# A nanobody against a putative RING-finger protein from Aspergillus fumigatus

The site on this putative RING-finger domain protein from Aspergillus fumigatus posed a problem of mixed chemistry. Leucines, prolines, a valine and a tryptophan lay among lysines and acidic residues, spread over helices, strands and a loop. A binder had to cover the nonpolar patches while leaving the charges either paired or in water.

Target sequence: MFTATPKRRLEHLDEAAPVKSLQQWQASWCSEESPLLSKDDPLTCTICLEEVLTPQPVHCLGCRHVLHCWCLEKWFLRFHNTCPVCHRTICSDETVDIV

Starting nanobody, 126 residues: EVQLVESGGGLVQPGGSLRLSCAASGRTDDLYFMAWFRQAPGQEREFVAGIYIIGGFTLYADSVRGRFTNSRDNSKNTLYLQMNSLRAEDTAVYYCAAAEFGGFDNPTYPSSMDYWGQGTLVTVSS

The two are predicted to dock like this:
């Protein structure tokens, strides 16, 4: 069994959920509002419990939950392959563990 | 270890341009983030611009957005800062910095960086 390096794991994370600013990512939602997010609510990172500000980088998760890029990466590198909010798998294939 | 060497600093008039370079050498495969910080006399180091090595996402301080462009030459491990529309307030020593995998904190803080260059002076004066 091969264990992926931190670099390789983050490469897979970036492939599955590219990094954008929150502002850039929210702009792509203008015609497709997610039922999981409210336009009027502050977005709080569940990992650090601080607000995610619009210029800050986030991974564009398929579930559209918002966490600071660095917070999610730390979470992901502790061998969690799921969104901390909804528990949906982030990297859907098992190549994330292959070196 | 990683060594960072800046170049391209100098004297320029307001409205002018400069391009800074940062050459990274050593064990650069462990780098996660590279950035420019600057420090004016009597001030703390402040973030200017940065880039995630994976994916290439770039960050900018509000004070430089639209005027400075950060980029990286992947084949040469070289980080560039193109500085346009320079103002007197941009006068500072500019430092290249880099962070390794493992310290996943807000990369705009100097404390998040593992390696620092010696700095290159940029003076914007008429």
């Amino acid at each position: 069994m091969f264990t992926a390096t931190p670099k390789r794991r983050l490469e897979h994370l970036d492939e599955a959920a590219p990094v954008k600013s929150l502002q850039q990512w929210q702009a792509s939602w203008c015609s497709e509002e997610s039922p999981l997010l409210s336009k009027d609510d502050p977005l709080t990172c569940t990992i650090c419990l601080e607000e995610v500000l619009t210029p800050q980088p986030v991974h564009c998760l398929g579930c559209r939950h918002v966490l600071h890029c660095w917070c999610l990466e730390k979470w992901f590198l502790r061998f969690h392959n799921t969104c901390p909010v909804c528990h949906r798998t982030i990297c859907s294939d098992e190549t994330v563990d292959i070196v | 270890e990683v060594q960072l060497v800046e170049s391209g600093g100098g004297l320029v008039q307001p409205g002018g341009s400069l391009r800074l370079s940062c050459a990274a050498s050593g064990r650069t495969d462990d780098l996660y983030f590279m950035a420019w910080f600057r420090q004016a006399p009597g001030q703390e180091r402040e973030f200017v611009a940065g880039i995630y090595i994976i994916g290439g996402f770039t960050l900018y301080a509000d004070s430089v957005r639209g005027r400075f462009t950060n980029s990286r030459d992947n084949s040469k491990n070289t980080l560039y800062l193109q500085m346009n529309s320079l103002r007197a307030e941009d006068t500072a020593v500019y430092y290249c910095a880099a962070a390794e995998f493992g310290g996943f904190d807000n990369p705009t803080y100097p404390s998040s960086m593992d390696y620092w260059g010696q700095g290159t002076l940029v003076t914007v004066s008429s």

Structures and binding effects alike were computed rather than measured, and they may be mistaken. Residues are numbered sequentially along each chain, not by an antibody scheme. Each candidate carried one swap and was compared with the reference, the best design up to that point.

## The CDR2 loop

The first candidate had valine in place of the binder's Ile54, which lay against Lys7, Leu10, Glu11 and Asp14 on a target helix. Put simply, the swap was predicted to leave the binder sticking much as before, and it was not kept. Valine reached only Leu10 and Glu11, while the binder's Phe101 picked up the target's Pro6. Isoleucine's longer reach seemed dispensable.

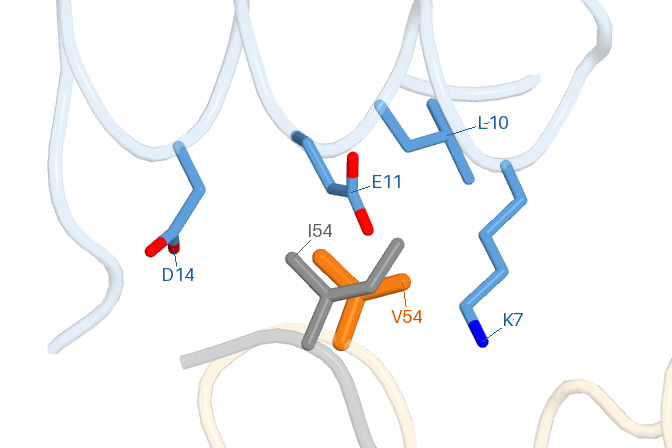
Valine in place of Ile54 near Lys7, Leu10, Glu11 and Asp14, with the old side chain gray, the new one orange and target residues blue. These views use one predicted model apiece and draw its polar contacts as dashes; some don't hold up in repeat predictions, and the text doesn't count them.

Next came methionine in place of Phe57, whose ring rested on the target's Val19, Lys20, Ser21 and Pro57. Under this swap, predicted binding was worse, and phenylalanine stayed. Methionine touched the same residues, so the contacts alone did not explain the loss. A flat, rigid ring may cover this strand surface better than a flexible chain.

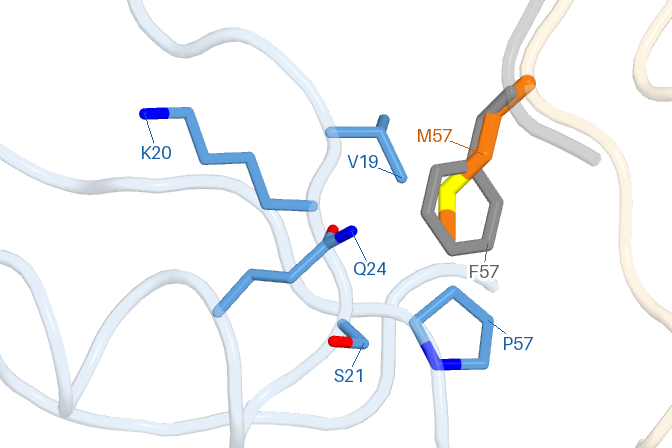
Methionine in place of Phe57, with the target's Val19, Lys20, Ser21, Gln24 and Pro57.

Another candidate put tyrosine in place of Ile54, against the helix running from the target's Lys7 to Asp14. In this variant, computed recognition was far poorer, and the swap was dropped. Tyrosine met Lys7 and Glu11 but lost Leu10 and Asp14. Since valine had also given up Asp14 without penalty, the likelier trouble was a bulky ring unable to settle against Leu10.

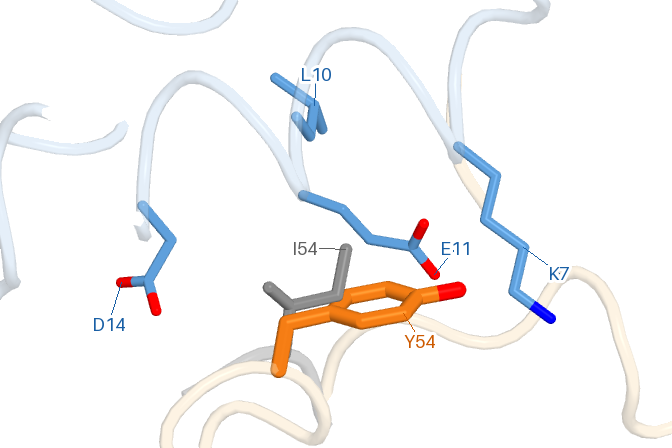
Tyrosine in place of Ile54, with the target's Lys7, Leu10, Glu11 and Asp14.

Leucine was then tried in place of Tyr52, which leaned on the target's Pro57 and Cys69. This was predicted to make the binder stick more tightly, and the candidate became the reference. Leucine only grazed the target's Val19, Pro57 and Cys69, while the binder's Phe101 gained Pro6. Removing a large ring and its hydroxyl may have let the surrounding loops seat more comfortably.

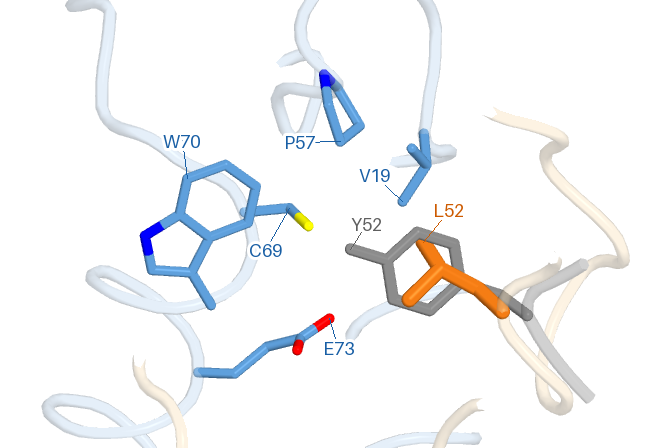
Leucine in place of Tyr52, with the target's Val19, Pro57, Cys69, Trp70 and Glu73.

## The phenylalanines of CDR3

With Leu52 carried forward, the next swap was leucine in place of Phe104, which bridged the target's Leu10 and a helix bearing Glu73, Lys74 and Leu77. Modelled binding was essentially unaffected, and the reference stood. Leucine lost Leu10 but held the other helix and made a backbone hydrogen bond to Lys74. An aliphatic side chain could apparently do this job about as well as a ring.

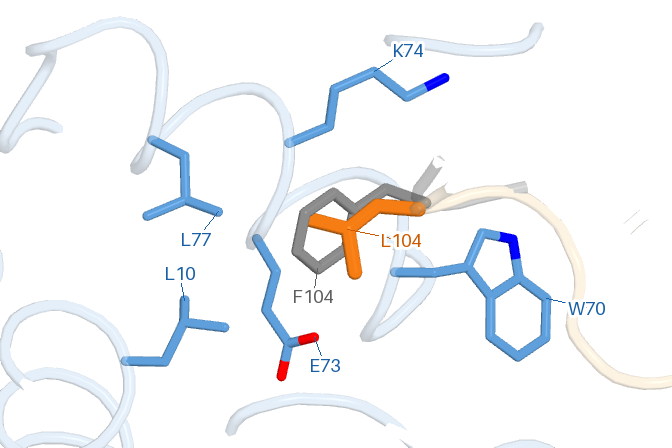
Leucine in place of Phe104, with the target's Leu10, Trp70, Glu73, Lys74 and Leu77.

Tyrosine in place of Phe101 altered the ring covering the target's Pro6, Lys7 and Leu10. Predicted recognition was intact but no better, so the swap was left out. Tyrosine kept the same partners, suggesting that the ring did the work and the hydroxyl merely found room.

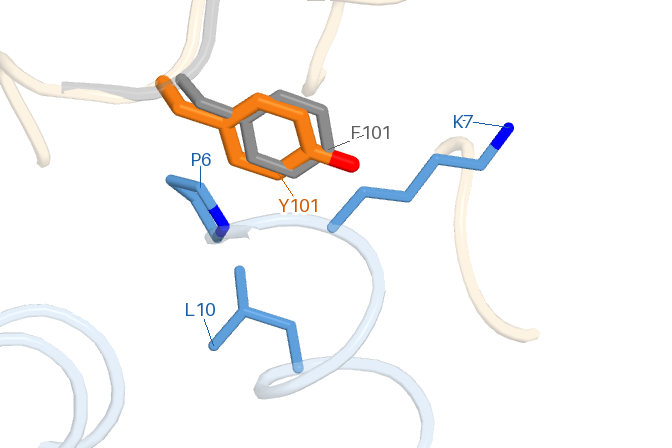
Tyrosine in place of Phe101, with the target's Pro6, Lys7 and Leu10.

## Side chains of CDR2 and CDR1

The following candidate had valine in place of Leu52, which brushed the target's Val19, Pro57 and Cys69. The binder was expected to hold less tightly, and leucine was retained. Valine made no lasting contact with the target. Taken with the tyrosine result, this suggested a preferred size: smaller than an aromatic ring, yet long enough to reach the surface.

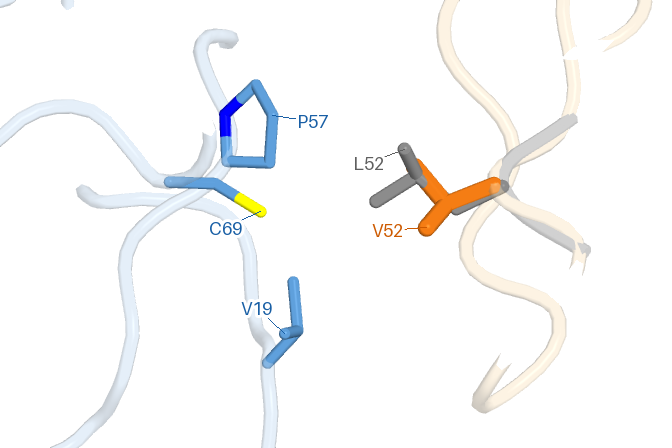
Valine in place of Leu52, with the target's Val19, Pro57 and Cys69.

Valine was also tried in place of Phe57, the ring spanning the target's Val19, Lys20, Ser21 and Pro57. Under this swap, computed binding was far worse, and it was discarded. Only the contact with Val19 survived. The patch seemed to need breadth, which phenylalanine supplied, methionine approximated and valine lacked.

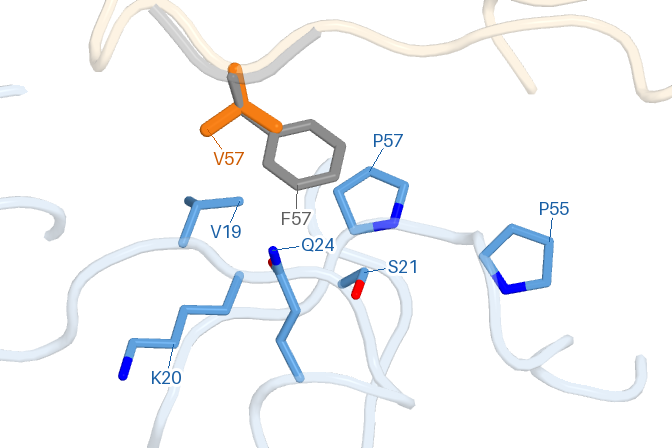
Valine in place of Phe57, with the target's Val19, Lys20, Ser21, Gln24, Pro55 and Pro57.

In CDR1, lysine went in place of Tyr32, which touched the target's Leu10 and Glu73 and hydrogen-bonded to the latter. Modelled recognition held about level, and tyrosine remained. Lysine formed no persistent contact, not even a salt bridge to Glu73. The tyrosine's interactions may have been worth less than they looked, as is common for hydrogen bonds competing with water.

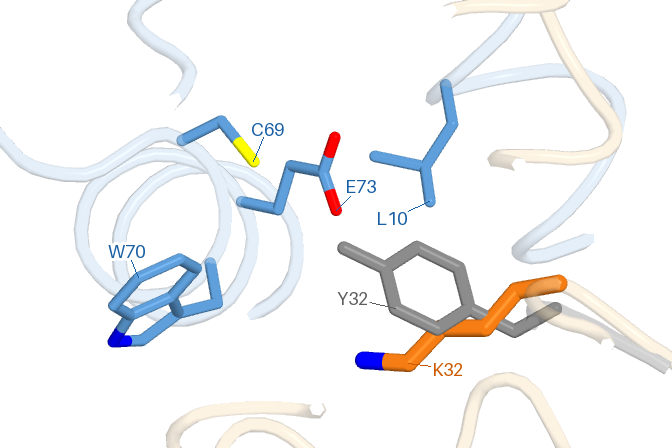
Lysine in place of Tyr32, with the target's Leu10, Cys69, Trp70 and Glu73.

Valine in place of Ile54 then came up again, now alongside Leu52, with the isoleucine still contacting the target's Lys7, Leu10, Glu11 and Asp14. This time the prediction was tighter binding, and the candidate became the reference. Valine again touched just Leu10 and Glu11, but the binder's Leu52 now sat firmly on the target's Pro57. Trimming both side chains may have let CDR2 settle in a way that trimming position 54 alone had not.

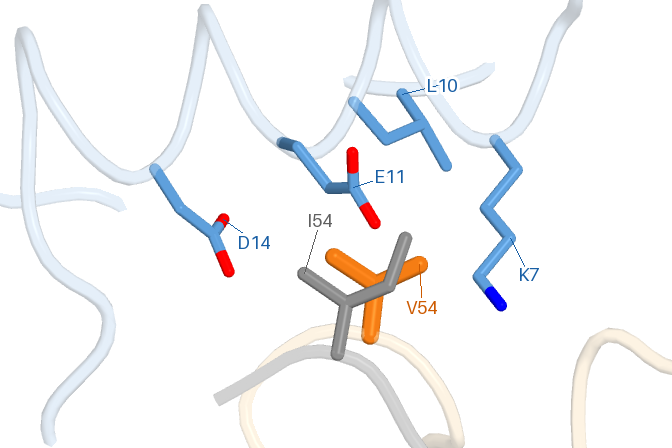
Valine in place of Ile54 in the Leu52 background, with the target's Lys7, Leu10, Glu11 and Asp14.

## Along CDR3 and the neighbouring CDR1

On the reference carrying Leu52 and Val54, valine went in place of Ala99, a CDR3 residue with no regular partner on the target. Predicted binding was unaffected, and the swap was set aside. Valine did not reach the target either, and its extra bulk was apparently accommodated.

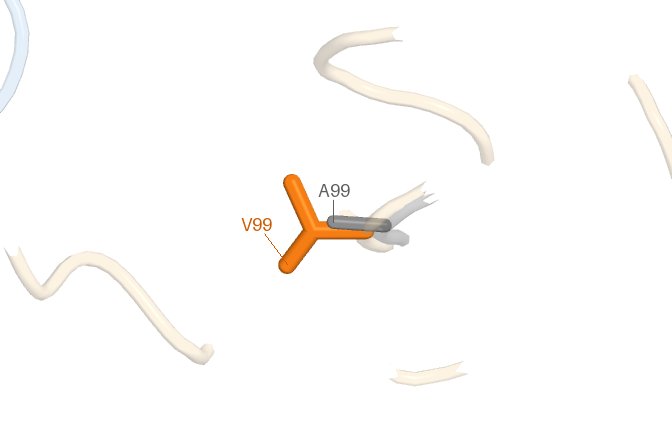
Valine in place of Ala99, with no target residue close enough to draw.

Next was tyrosine in place of Asn106, which sat against the target's Trp70. In this variant, computed recognition was poorer, so asparagine stayed. Tyrosine kept Trp70 and added the target's Glu50 and His68, but the binder's Phe104 lost Leu77. The ring may have shifted CDR3, trading a useful hydrophobic contact for less valuable polar neighbours.

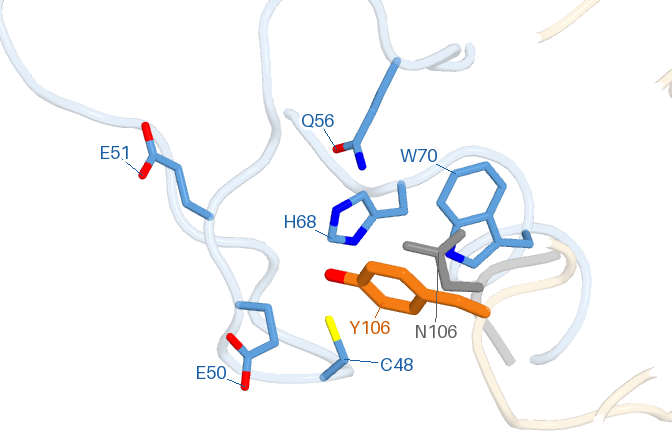
Tyrosine in place of Asn106, with the target's Cys48, Glu50, Glu51, Gln56, His68 and Trp70.

Serine in place of Phe33 changed a CDR1 residue that had no consistent contact with the target. The swap was predicted to strengthen the binder's hold, and this candidate became the reference. Serine also stayed clear of the target, but elsewhere the binder's Asp29 gained a salt bridge to Lys7, and its Phe104 reached Trp70. The binder's Asp105 also recovered a salt bridge to Lys74, seen in the starting design. The effect was presumably indirect, with removal of the ring allowing CDR1 and CDR3 to reposition.

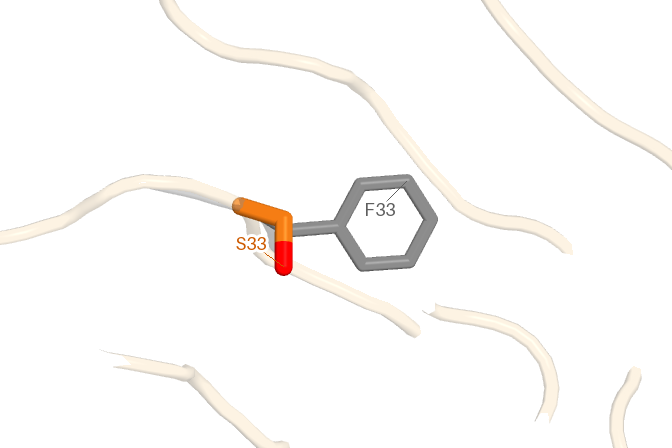
Serine in place of Phe33, with no target residue close enough to draw.

With Ser33 included, tyrosine was retried in place of Phe101, still lying over the target's Pro6, Lys7 and Leu10. Expected binding hardly moved, and phenylalanine was kept. The contacts were again unchanged, so the hydroxyl appeared immaterial in either background.

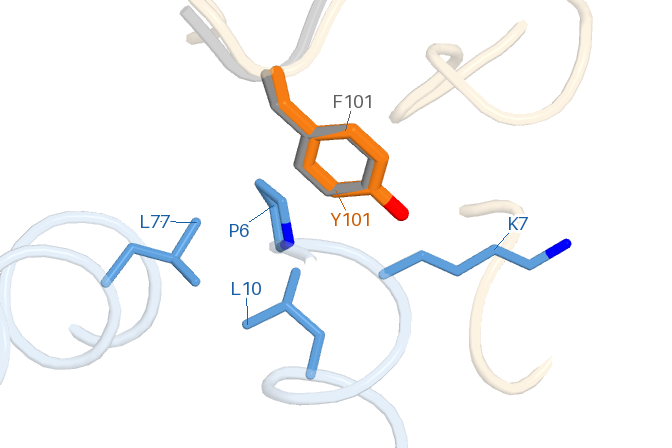
Tyrosine in place of Phe101 in the Ser33 background, with the target's Pro6, Lys7, Leu10 and Leu77.

Serine then went in place of Asp114, late in CDR3 and out of contact with the target. Modelled recognition was preserved without gain, and the reference stood. Serine found no partner either, so this negative charge seemed to matter little to the interface.

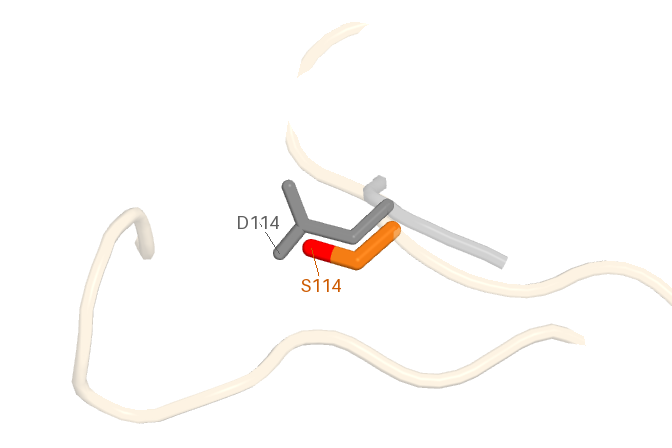
Serine in place of Asp114, with no target residue close enough to draw.

Glutamate in place of Ser111 added a charge at another binder position that did not engage the target. Put simply, the binder was predicted to stick just as before, and the swap was not adopted. Glutamate made no stable contact, probably lying too far from the target's lysines to pair with them.

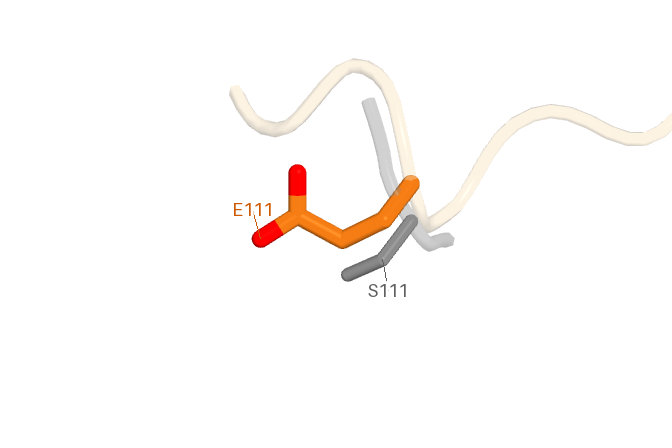
Glutamate in place of Ser111, with no target residue close enough to draw.

Serine was tried in place of Gly102, which lay between the CDR3 phenylalanines without a target partner of its own. Under this swap, computed binding stayed about the same, and glycine remained. Serine likewise stayed off the target, and the loop apparently did not need glycine's backbone freedom here.

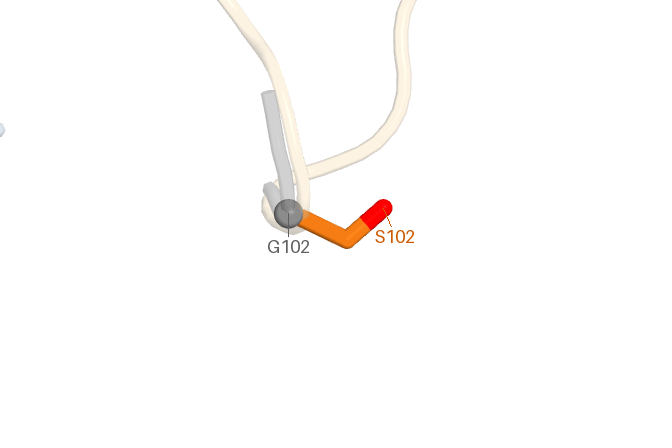
Serine in place of Gly102, with no target residue close enough to draw.

Asparagine in place of Asp105 removed the charge from the binder's side of the salt bridge with the target's Lys74. Predicted recognition was intact, and the reference was unchanged. Asparagine hydrogen-bonded to the same lysine, suggesting that a neutral polar partner was sufficient.

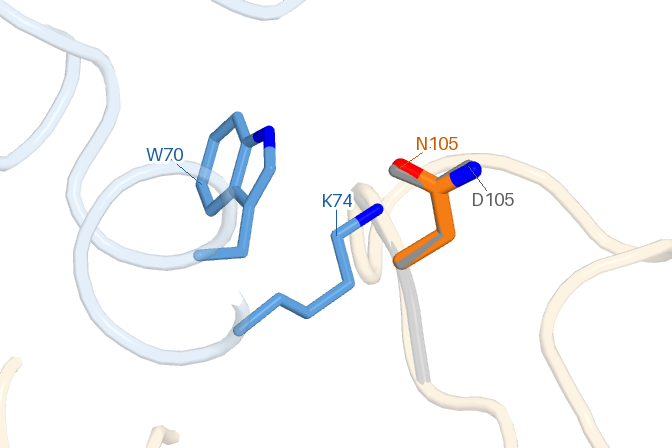
Asparagine in place of Asp105, with the target's Trp70 and Lys74.

## The assembled interface

The best design carried leucine in place of Tyr52, valine in place of Ile54 and serine in place of Phe33. It was predicted to bind far better than the starting nanobody, and its interface was modelled with confidence. Each retained swap had made a side chain smaller.

Final sequence: EVQLVESGGGLVQPGGSLRLSCAASGRTDDLYSMAWFRQAPGQEREFVAGILIVGGFTLYADSVRGRFTNSRDNSKNTLYLQMNSLRAEDTAVYYCAAAEFGGFDNPTYPSSMDYWGQGTLVTVSS

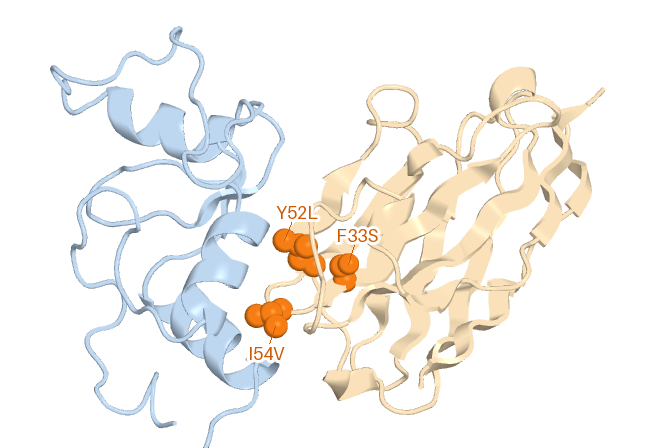
The whole final complex, with the target pale blue, the binder pale orange and the side chains that differ from the start as orange spheres.

## What this target wants

The predictions favored a broad aromatic ring at binder position 57, over the target's Val19, Lys20, Ser21 and Pro57. Nearby they favored modest aliphatic side chains in combination: leucine at 52 against the target's Pro57, and valine at 54 against Leu10 and Glu11. Behind the contacts, they preferred serine to phenylalanine at binder position 33.

In CDR3, phenylalanine or tyrosine suited position 101 over the target's Pro6, Lys7 and Leu10, and phenylalanine or leucine suited 104 against the helix bearing Leu77. The binder's Asn106, Pro107 and Leu59 helped cover the target's Trp70, though the last two were never varied. Polar pairings looked more forgiving: either aspartate or asparagine at 105 served the target's Lys74, and the binder's Tyr32 could give way to lysine. The binder's Asp29 paired with Lys7 but was not tested directly. The swaps tried at 99, 102, 111 and 114 made little predicted difference.

The predictions argued against tyrosine at 52, 54 or 106, against shortening 52 to valine, and against giving up the ring at 57. Overall they favored side chains sized to their patch of the target, even when that meant touching less of it.